# A nanobody against a DUF3577 protein

The target is a DUF3577 domain-containing protein from Pseudomonadota, possibly one domain of a longer chain. Its site combines a helical surface with neighboring strands and loops. Nothing here is measured: the structures and outcomes are all predictions.

Target: MTATTTQNTDHFNLHVNGVGYLNRVRWVETKSNGRKAQPFLACSISALRGNSEQPDYTYFDLRVSGSEAIQMVEQLMVDVDAQRKVVLSFRIGDIYPHLYMRDIRDDRGNRTNGREPAALIKGRLLLINSISIDGENVY

Starting nanobody: EVQLVESGGGLVQAGGSLRLSCAASGSISDVRFSGWYRQAPGKQRVVVASISKDEFALYSNSVKGRFTISRDNAKNTVYLQMNSLKPEDTAVYYCWLKGPGGDGYWGQGTQVTVSS

Co-folded model of the target and the binder:
Amino acid sequence: MTATTTQNTDHFNLHVNGVGYLNRVRWVETKSNGRKAQPFLACSISALRGNSEQPDYTYFDLRVSGSEAIQMVEQLMVDVDAQRKVVLSFRIGDIYPHLYMRDIRDDRGNRTNGREPAALIKGRLLLINSISIDGENVY
Amino acid sequence: EVQLVESGGGLVQAGGSLRLSCAASGSISDVRFSGWYRQAPGKQRVVVASISKDEFALYSNSVKGRFTISRDNAKNTVYLQMNSLKPEDTAVYYCWLKGPGGDGYWGQGTQVTVSS
């Protein structure tokens, strides 16, 4: 091959749409077969659910996907690091549960000898429809 | 360590234009993003515009269509072209960028005052 052919490919769309707080924006170093691979941009979103007066949250641990979303999220790192309230309306895709063991902590936050199972929802941040920072719209 | 020096501020009448410059003491070719914030008297510092290494720009809705952010890696400078200025644009304007080691740097600020 020769030439790249253009063709339609089927892709299942498992999407979650909503609004939430952007946190923990960071570049993640990766390795493939012991060699340094291209880093990826990661973030967390605390997605709002339920009653708007006393909302609950669903937490996502995300890889940012696509050139446009990456540039938006990376530029917001300044505001996230400054602990400003960064709110996105978003489309998240390809979610799945990630299970792990975490240390049990006492009332002071210190590790104990115990470990417990925990879960988080992983996925991909695909699209950002709007951005506000401390209530000011910037996208 | 990178030092940033803003220039180009001043007094201008409403409807006028200014171009702010942010000169960096070192190369900005590896800087992934940079931008401009402003702080009006008695208010918190708020975002104006930001730009990525690939020149993807974000703008506050209050300045969209009037302000343009750009970067010139050869001159190690980030610019903010401000057109159709309004009295509410009056503020100290700060440049920022994330340096090669991942540390953030702020300039000292340049005053912009829009009269009438």
């Amino acid at each position: 091959m020769t030439a790249t052919t253009t063709q339609n490919t089927d892709h299942f769309n498992l999407h979650v749409n909503g609004v939430g707080y952007l946190n923990r924006v960071r570049w993640v170093e990766t390795k493939s077969n012991g060699r340094k691979a291209q880093p990826f941009l990661a973030c967390s979103i605390s997605a709002l659910r339920g009653n708007s007066e006393q909302p609950d949250y669903t937490y996502f641990d995300l890889r940012v996907s696509g050139s446009e979303a990456i540039q938006m999220v990376e530029q917001l790192m300044v505001d996230v690091d400054a602990q400003r309230k960064v709110v996105l309306s978003f489309r998240i895709g390809d979610i799945y549960p990630h299970l792990y063991m975490r240390d049990i902590r006492d009332d002071r936050g210190n590790r104990t000898n115990g470990r417990e199972p925990a879960a988080l929802i992983k996925g991909r941040l695909l699209l950002i429809n709007s951005i506000s920072i401390d209530g000011e719209n910037v996208y | 360590e990178v030092q940033l020096v803003e220039s180009g501020g001043g007094l201008v009448q409403a409807g006028g234009s200014l171009r702010l410059s942010c000169a960096a003491s070192g190369s900005i070719s590896d800087v992934r993003f940079s931008g401009w914030y402003r702080q009006a008297p008695g208010k918190q510092r708020v975002v104006v515009a930001s730009i990525s290494k690939d020149e993807f720009a974000l703008y506050s809705n209050s300045v969209k269509g009037r302000f343009t952010i750009s970067r010139d890696n050869a001159k190690n400078t980030v610019y903010l072209q401000m057109n159709s200025l309004k009295p509410e644009d009056t503020a100290v304007y700060y440049c920022w960028l994330k340096g090669p080691g991942g540390d953030g740097y702020w300039g000292q600020g340049t005053q912009v005052t829009v009269s009438s």

Numbering is sequential along each chain and follows no antibody scheme. The target's helical surface runs from E68 to D79, flanked by W27 and by strand residues between I131 and Y139. Each candidate substitutes binder residues in the working design, the best so far, and is compared with it.

## CDR1 and CDR2 along the helical surface

The first candidate pairs S52→I with F56→I. Binder S52 hydrogen-bonds to target Q71, while F56 lies against target E68, Q71 and M72. Predicted binding is greatly reduced, and no reliable pose emerges. A lost hydroxyl or poorly fitting branched side chains could be responsible.

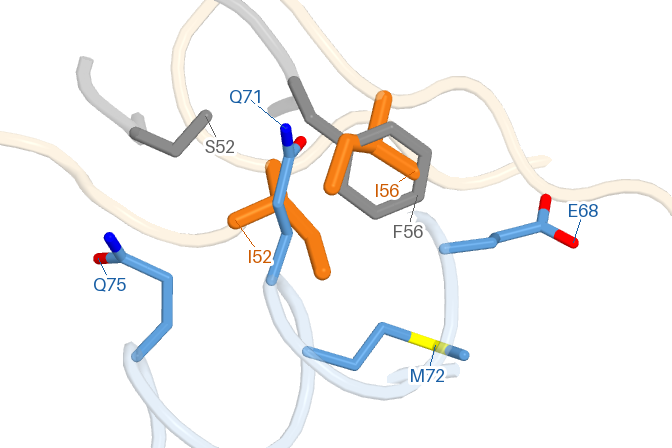
S52→I and F56→I beside target E68, Q71, M72 and Q75, with old side chains in gray, new ones in orange and target residues in blue. The close-ups each come from a single predicted structure, whose polar contacts are dashed; the text follows the consensus of the predictions, so the two can differ.

R32→M comes with S50→N. The arginine rests on target W27 and forms a salt bridge with target E74, and the serine hydrogen-bonds to target Q75. The pair sharply reduces predicted binding and leaves the pose uncertain. Methionine cannot form a salt bridge, and asparagine may be too large for the serine's place.

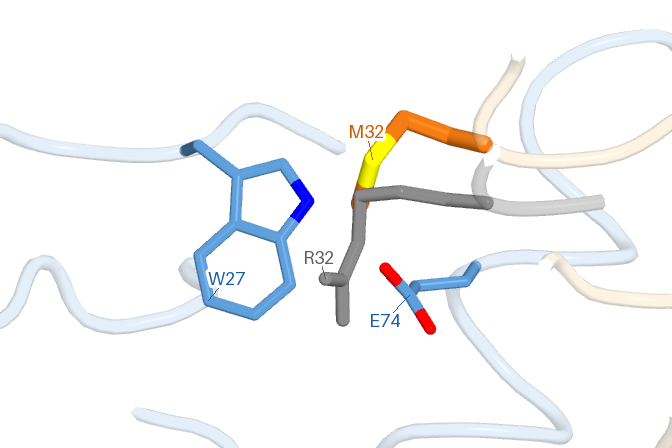
R32→M beside target W27 and E74.

S50→A removes the hydroxyl that bonds to target Q75, and Y59→M replaces a residue that only grazes target V138. Predicted binding is again much reduced, with no dependable pose. The missing hydrogen bond is a plausible cause, although the methionine may contribute.

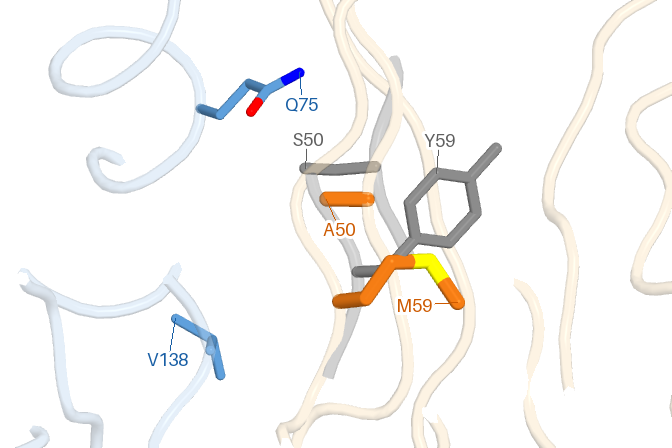
S50→A and Y59→M near target Q75 and V138.

F33→I replaces a CDR1 ring that lies on target E74, Q75 and V78. Predicted binding is improved, and the working design adopts I33. Isoleucine keeps the contacts with E74 and Q75 but not with V78, which suggests that a compact fit against the helix matters more here than reach.

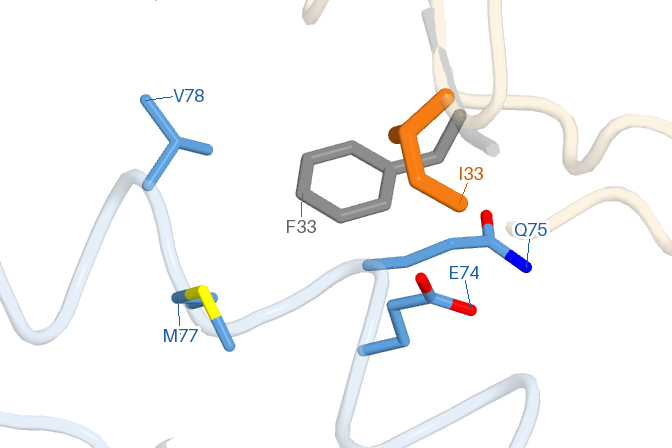
F33→I beside target E74, Q75, M77 and V78.

S52→G strips away the side chain that hydrogen-bonds to target Q71. This reduces predicted binding. Glycine only brushes target Q71 and Q75, and new packing between binder Y37 and target V78 apparently fails to make up for the lost bond.

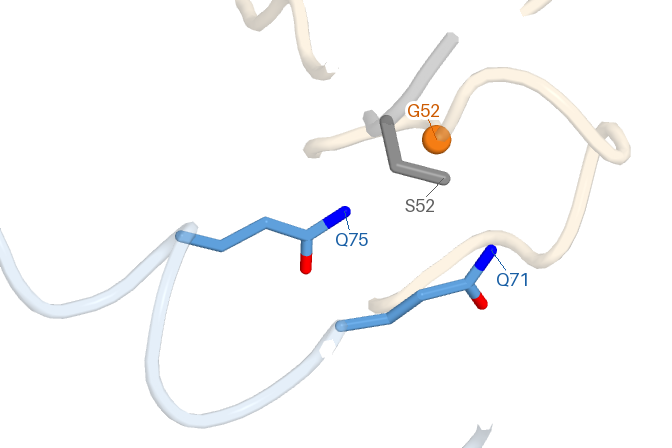
S52→G beside target Q71 and Q75.

The next candidate combines F56→L and G102→Y. The phenylalanine covers target E68, Q71 and M72 and bonds through its backbone to target Q75; the CDR3 glycine has no consistent partner. Predicted binding is improved, so both are carried forward. L56 preserves those contacts, while Y102 has no stable contact in this model. Binder R32 gains packing on target E74, L58 reaches target I131, and Y59 forms a backbone hydrogen bond with target V138. The nanobody may be seated better, but neither substitution can be credited alone.

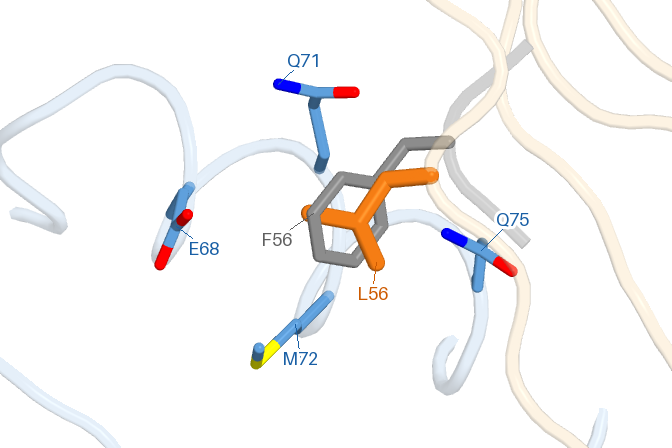
F56→L beside target E68, Q71, M72 and Q75.

I33→P alters the residue resting on target E74 and Q75. With it, predicted binding is improved, and P33 joins the working design. Proline retains both contacts, and binder V47, S52 and K98 gain packing on target I133, Q75 and V78, respectively. Its ring restricts the backbone and may hold CDR1 in a suitable shape.

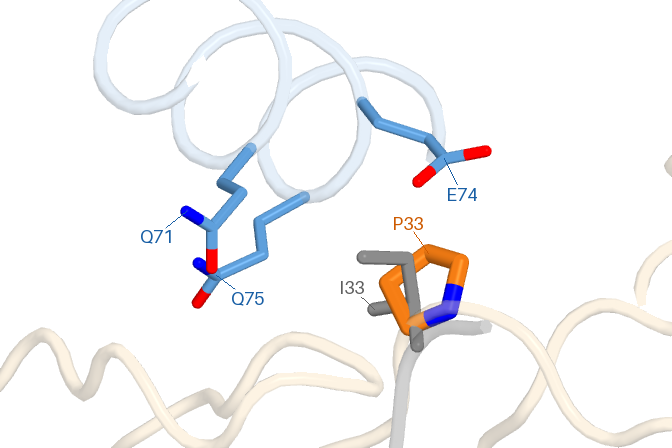
I33→P beside target Q71, E74 and Q75.

I51→T, S52→Y and Y59→N are made together. Binder I51 and Y59 form backbone hydrogen bonds with target Q75 and V138, respectively, while S52 bonds to Q71 and touches Q75. Predicted binding is greatly reduced. Both backbone bonds survive, but Y52 hydrogen-bonds to target E74 instead of Q71. Despite gains elsewhere, binder S50 loses its packing on Q75, and N61 its bond to target E136. The bulky tyrosine may displace CDR2, though its effect is not isolated.

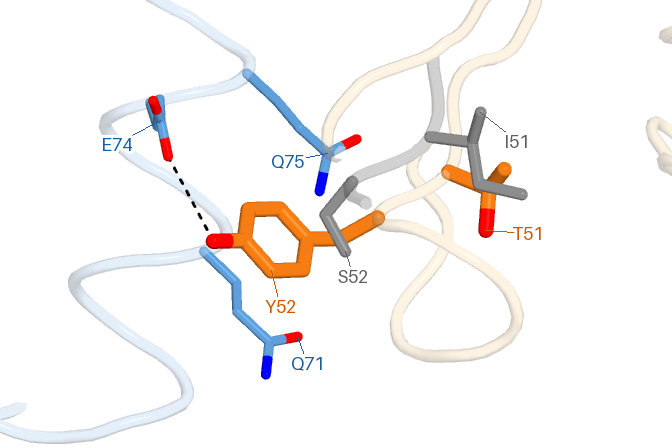
I51→T and S52→Y near target Q71, E74 and Q75.

## CDR3 beside target M77 and V78

K98→M is paired with G99→T. The lysine lies along target M77 and V78 and forms a salt bridge with target D81; the glycine makes no lasting contact. Predicted binding is essentially unchanged, and the working design stands. M98 keeps the packing and T99 finds no partner, so the salt bridge seems dispensable in this combination.

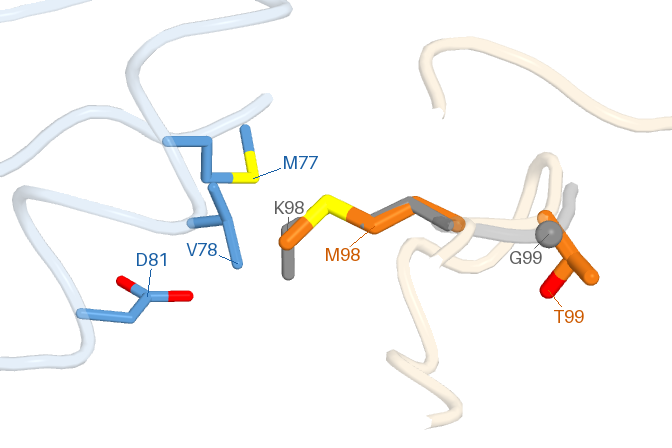
K98→M and G99→T near target M77, V78 and D81.

## Around target Q71 and Q75

P33→V and S50→G change two neighbors of target Q75: proline touches it and E74, and serine hydrogen-bonds to it. Predicted binding is strongly reduced. Valine keeps the proline's contacts, but G50 bonds through its backbone to target Q71, and binder I51 and L56 lose their backbone bonds to Q75. Since isoleucine is tolerated at 33, the loss of serine is the likelier cause.

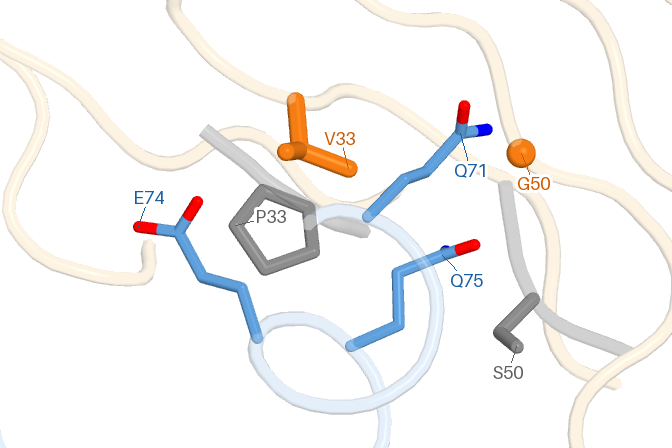
P33→V and S50→G near target Q71, E74 and Q75.

Another candidate carries L56→V, L58→W and Y102→R. Binder L56 covers target E68, Q71 and M72, and L58 spans target Q75, I131 and Y139. In the current model, Y102 hydrogen-bonds to target W27 and E74 and touches M77. Predicted binding is much reduced, and the nanobody docks differently. V56 moves to target E136 and V138, W58 spreads across helix and strands, and R102 pairs with target E68. These contacts belong to another pose and say little about which substitution is responsible.

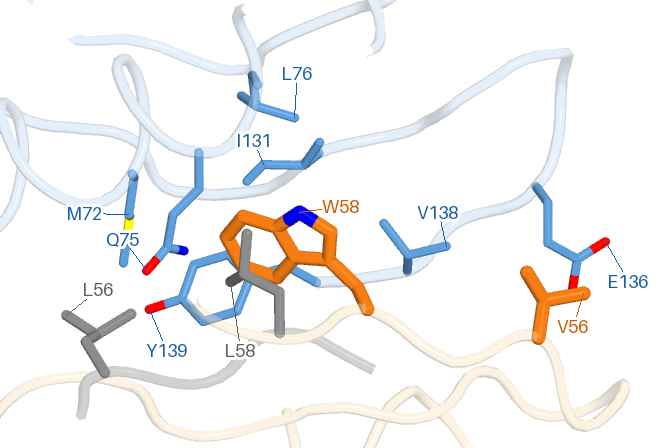
L56→V and L58→W among target M72, Q75, L76, I131, E136, V138 and Y139.

S52→R puts a long, charged side chain where serine bonds to target Q71 and touches Q75. The result is a large reduction in predicted binding, without a credible pose. Arginine probably cannot fit so close to the helix.

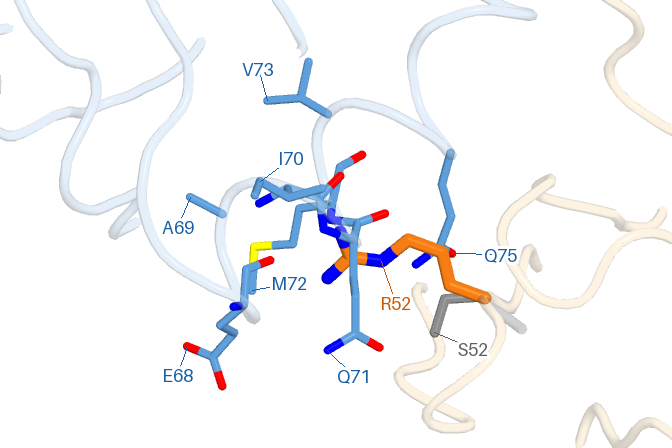
S52→R laid onto the working design's pose, beside target residues including E68, Q71, M72 and Q75.

S52→G is now tried in the P33 background, removing the same contacts with target Q71 and Q75. This time predicted binding is greatly reduced. G52 bonds to Q75 through its backbone, but binder I51 loses its own bond to Q75, and P33 its packing there. A new salt bridge between binder K53 and target E74 does not compensate. Position 52 appears to need both small size and a hydroxyl.

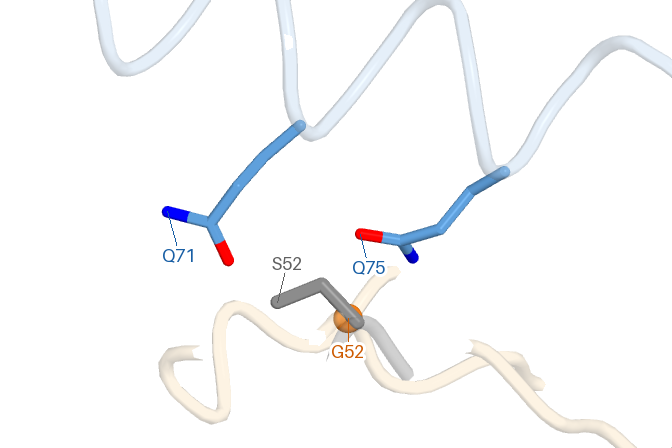
S52→G beside target Q71 and Q75.

I51→L exchanges isomers at a residue that meets target Q75 through its backbone. Predicted binding is nevertheless sharply reduced. The backbone bond persists, but amid some gains, binder P33 and S50 lose packing on Q75, and K98 on target V78. Isoleucine may support the shape of CDR2, though the contacts do not fully explain so large an effect.

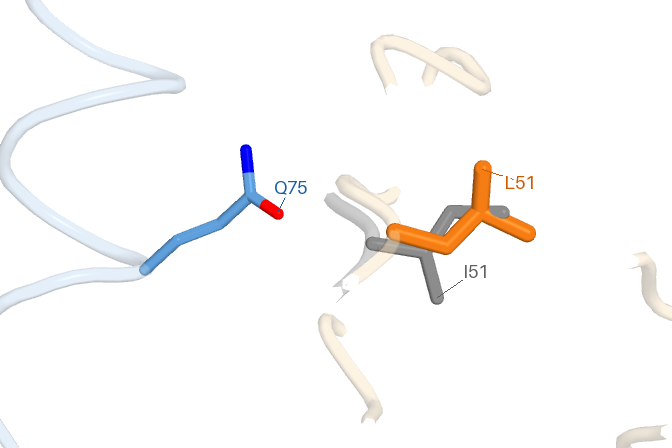
I51→L near target Q75.

P33→K and D54→Y replace the proline on target E74 and Q75 and an aspartate that just reaches target Q71. Predicted binding is greatly reduced, and the nanobody has no well-defined placement. Although lysine might pair with E74, it gives up proline's compactness and rigidity; the tyrosine may also interfere.

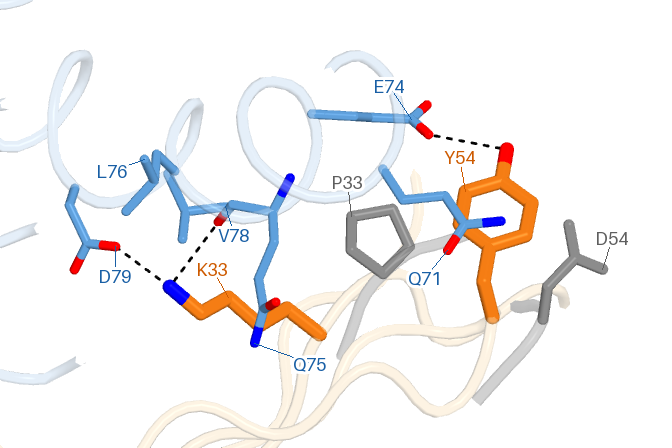
P33→K and D54→Y near target Q71, E74, Q75, L76, V78 and D79.

S50→D and Y59→K alter the serine bonded to target Q75 and the tyrosine whose backbone pairs with target V138. Once more, predicted binding is heavily reduced and the pose unresolved. Burying a carboxylate near target D79 could be costly, but the lysine's share is unknown.

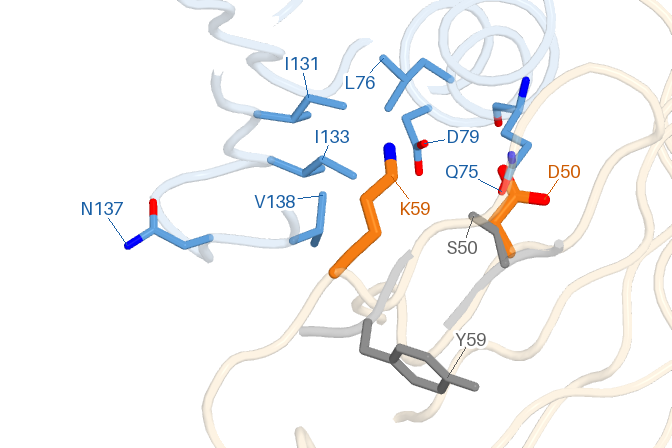
S50→D and Y59→K laid onto the working design's pose, near target residues including Q75, D79, I133 and V138.

## The edges of the helical patch

D54→E, K98→M and G104→T form the next candidate. The aspartate skims target Q71, the lysine touches target M77 and V78 and pairs with D81, and the glycine has no regular contact. Predicted binding is improved, and all three enter the working design. E54 packs against Q71, M98 against target E74 and M77, and T104 against V78, while binder R32 gains packing on target W27. Fuller coverage of the helix is a likely reason. Because K98→M with G99→T was neutral, the other two substitutions may matter more, but none is tested alone.

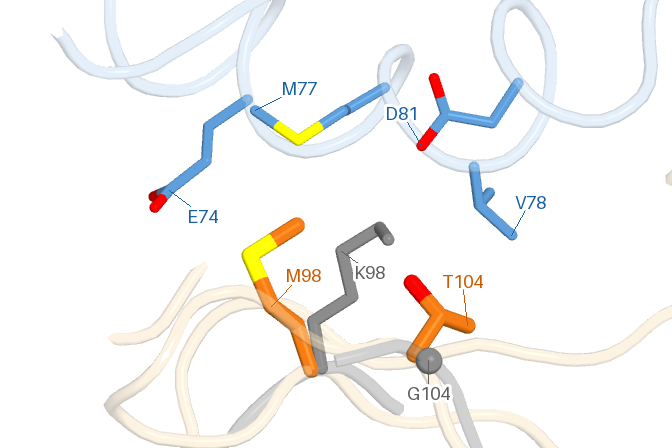
K98→M and G104→T beside target E74, M77, V78 and D81.

V31→F enlarges a CDR1 residue with no persistent target contact. Predicted binding is about unchanged, so V31 stays. The ring finds no partner either, and binder R32 loses its packing on target W27 at no evident cost.

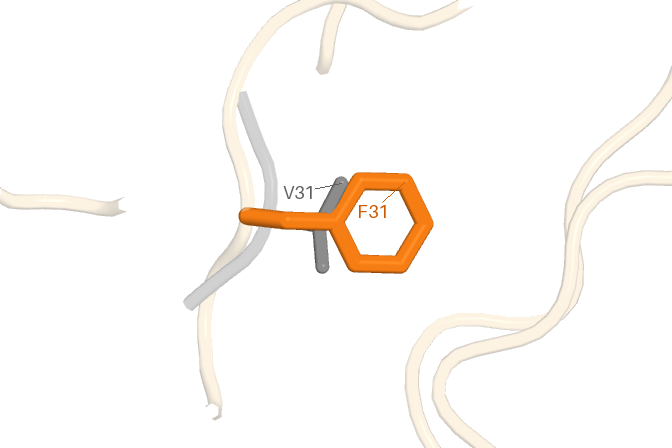
V31→F, with no target residue close enough to be drawn.

## What the target wants from a binder

The best design carries F33→P, D54→E, F56→L, K98→M, G102→Y and G104→T. Its predicted binding is greatly improved over the start, and its interface is modelled with confidence.

Final nanobody: EVQLVESGGGLVQAGGSLRLSCAASGSISDVRPSGWYRQAPGKQRVVVASISKEELALYSNSVKGRFTISRDNAKNTVYLQMNSLKPEDTAVYYCWLMGPGYDTYWGQGTQVTVSS

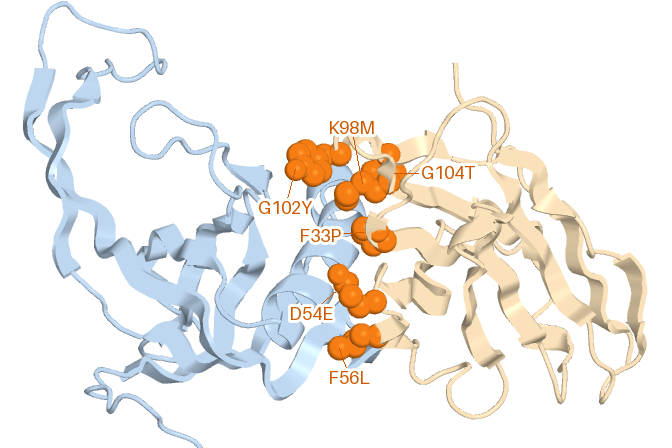
The final complex, with the target in pale blue, the binder in pale orange and side chains that differ from the start as orange spheres.

The predictions favor a close, polar fit around target Q71 and Q75, supplied by binder S50, S52 and the backbones of I51 and L56. Single substitutions give the clearest guidance: keep serine at 52 and isoleucine at 51, and use a compact nonpolar residue at 33, with proline the best tried. Serine also looks preferable at 50, although every replacement there comes with another change.

Around this center, the favored design sets R32 against target W27 and E74, leucines at 56 and 58 against the helix and strands, and E54 against Q71. Binder W96, M98, T104 and W106 cover the hydrophobic patch of target M77 and V78, and Y102 touches W27. Binder Y37 hydrogen-bonds to target D79, and Y59 and N61 pair backbones with target V138 and N137.

The predictions argue against bulk or glycine at 52 and against combinations that disturb the hydrogen bonds to target Q75. New salt bridges do not rescue a disturbed center, and an aromatic ring out of the target's reach brings no predicted gain.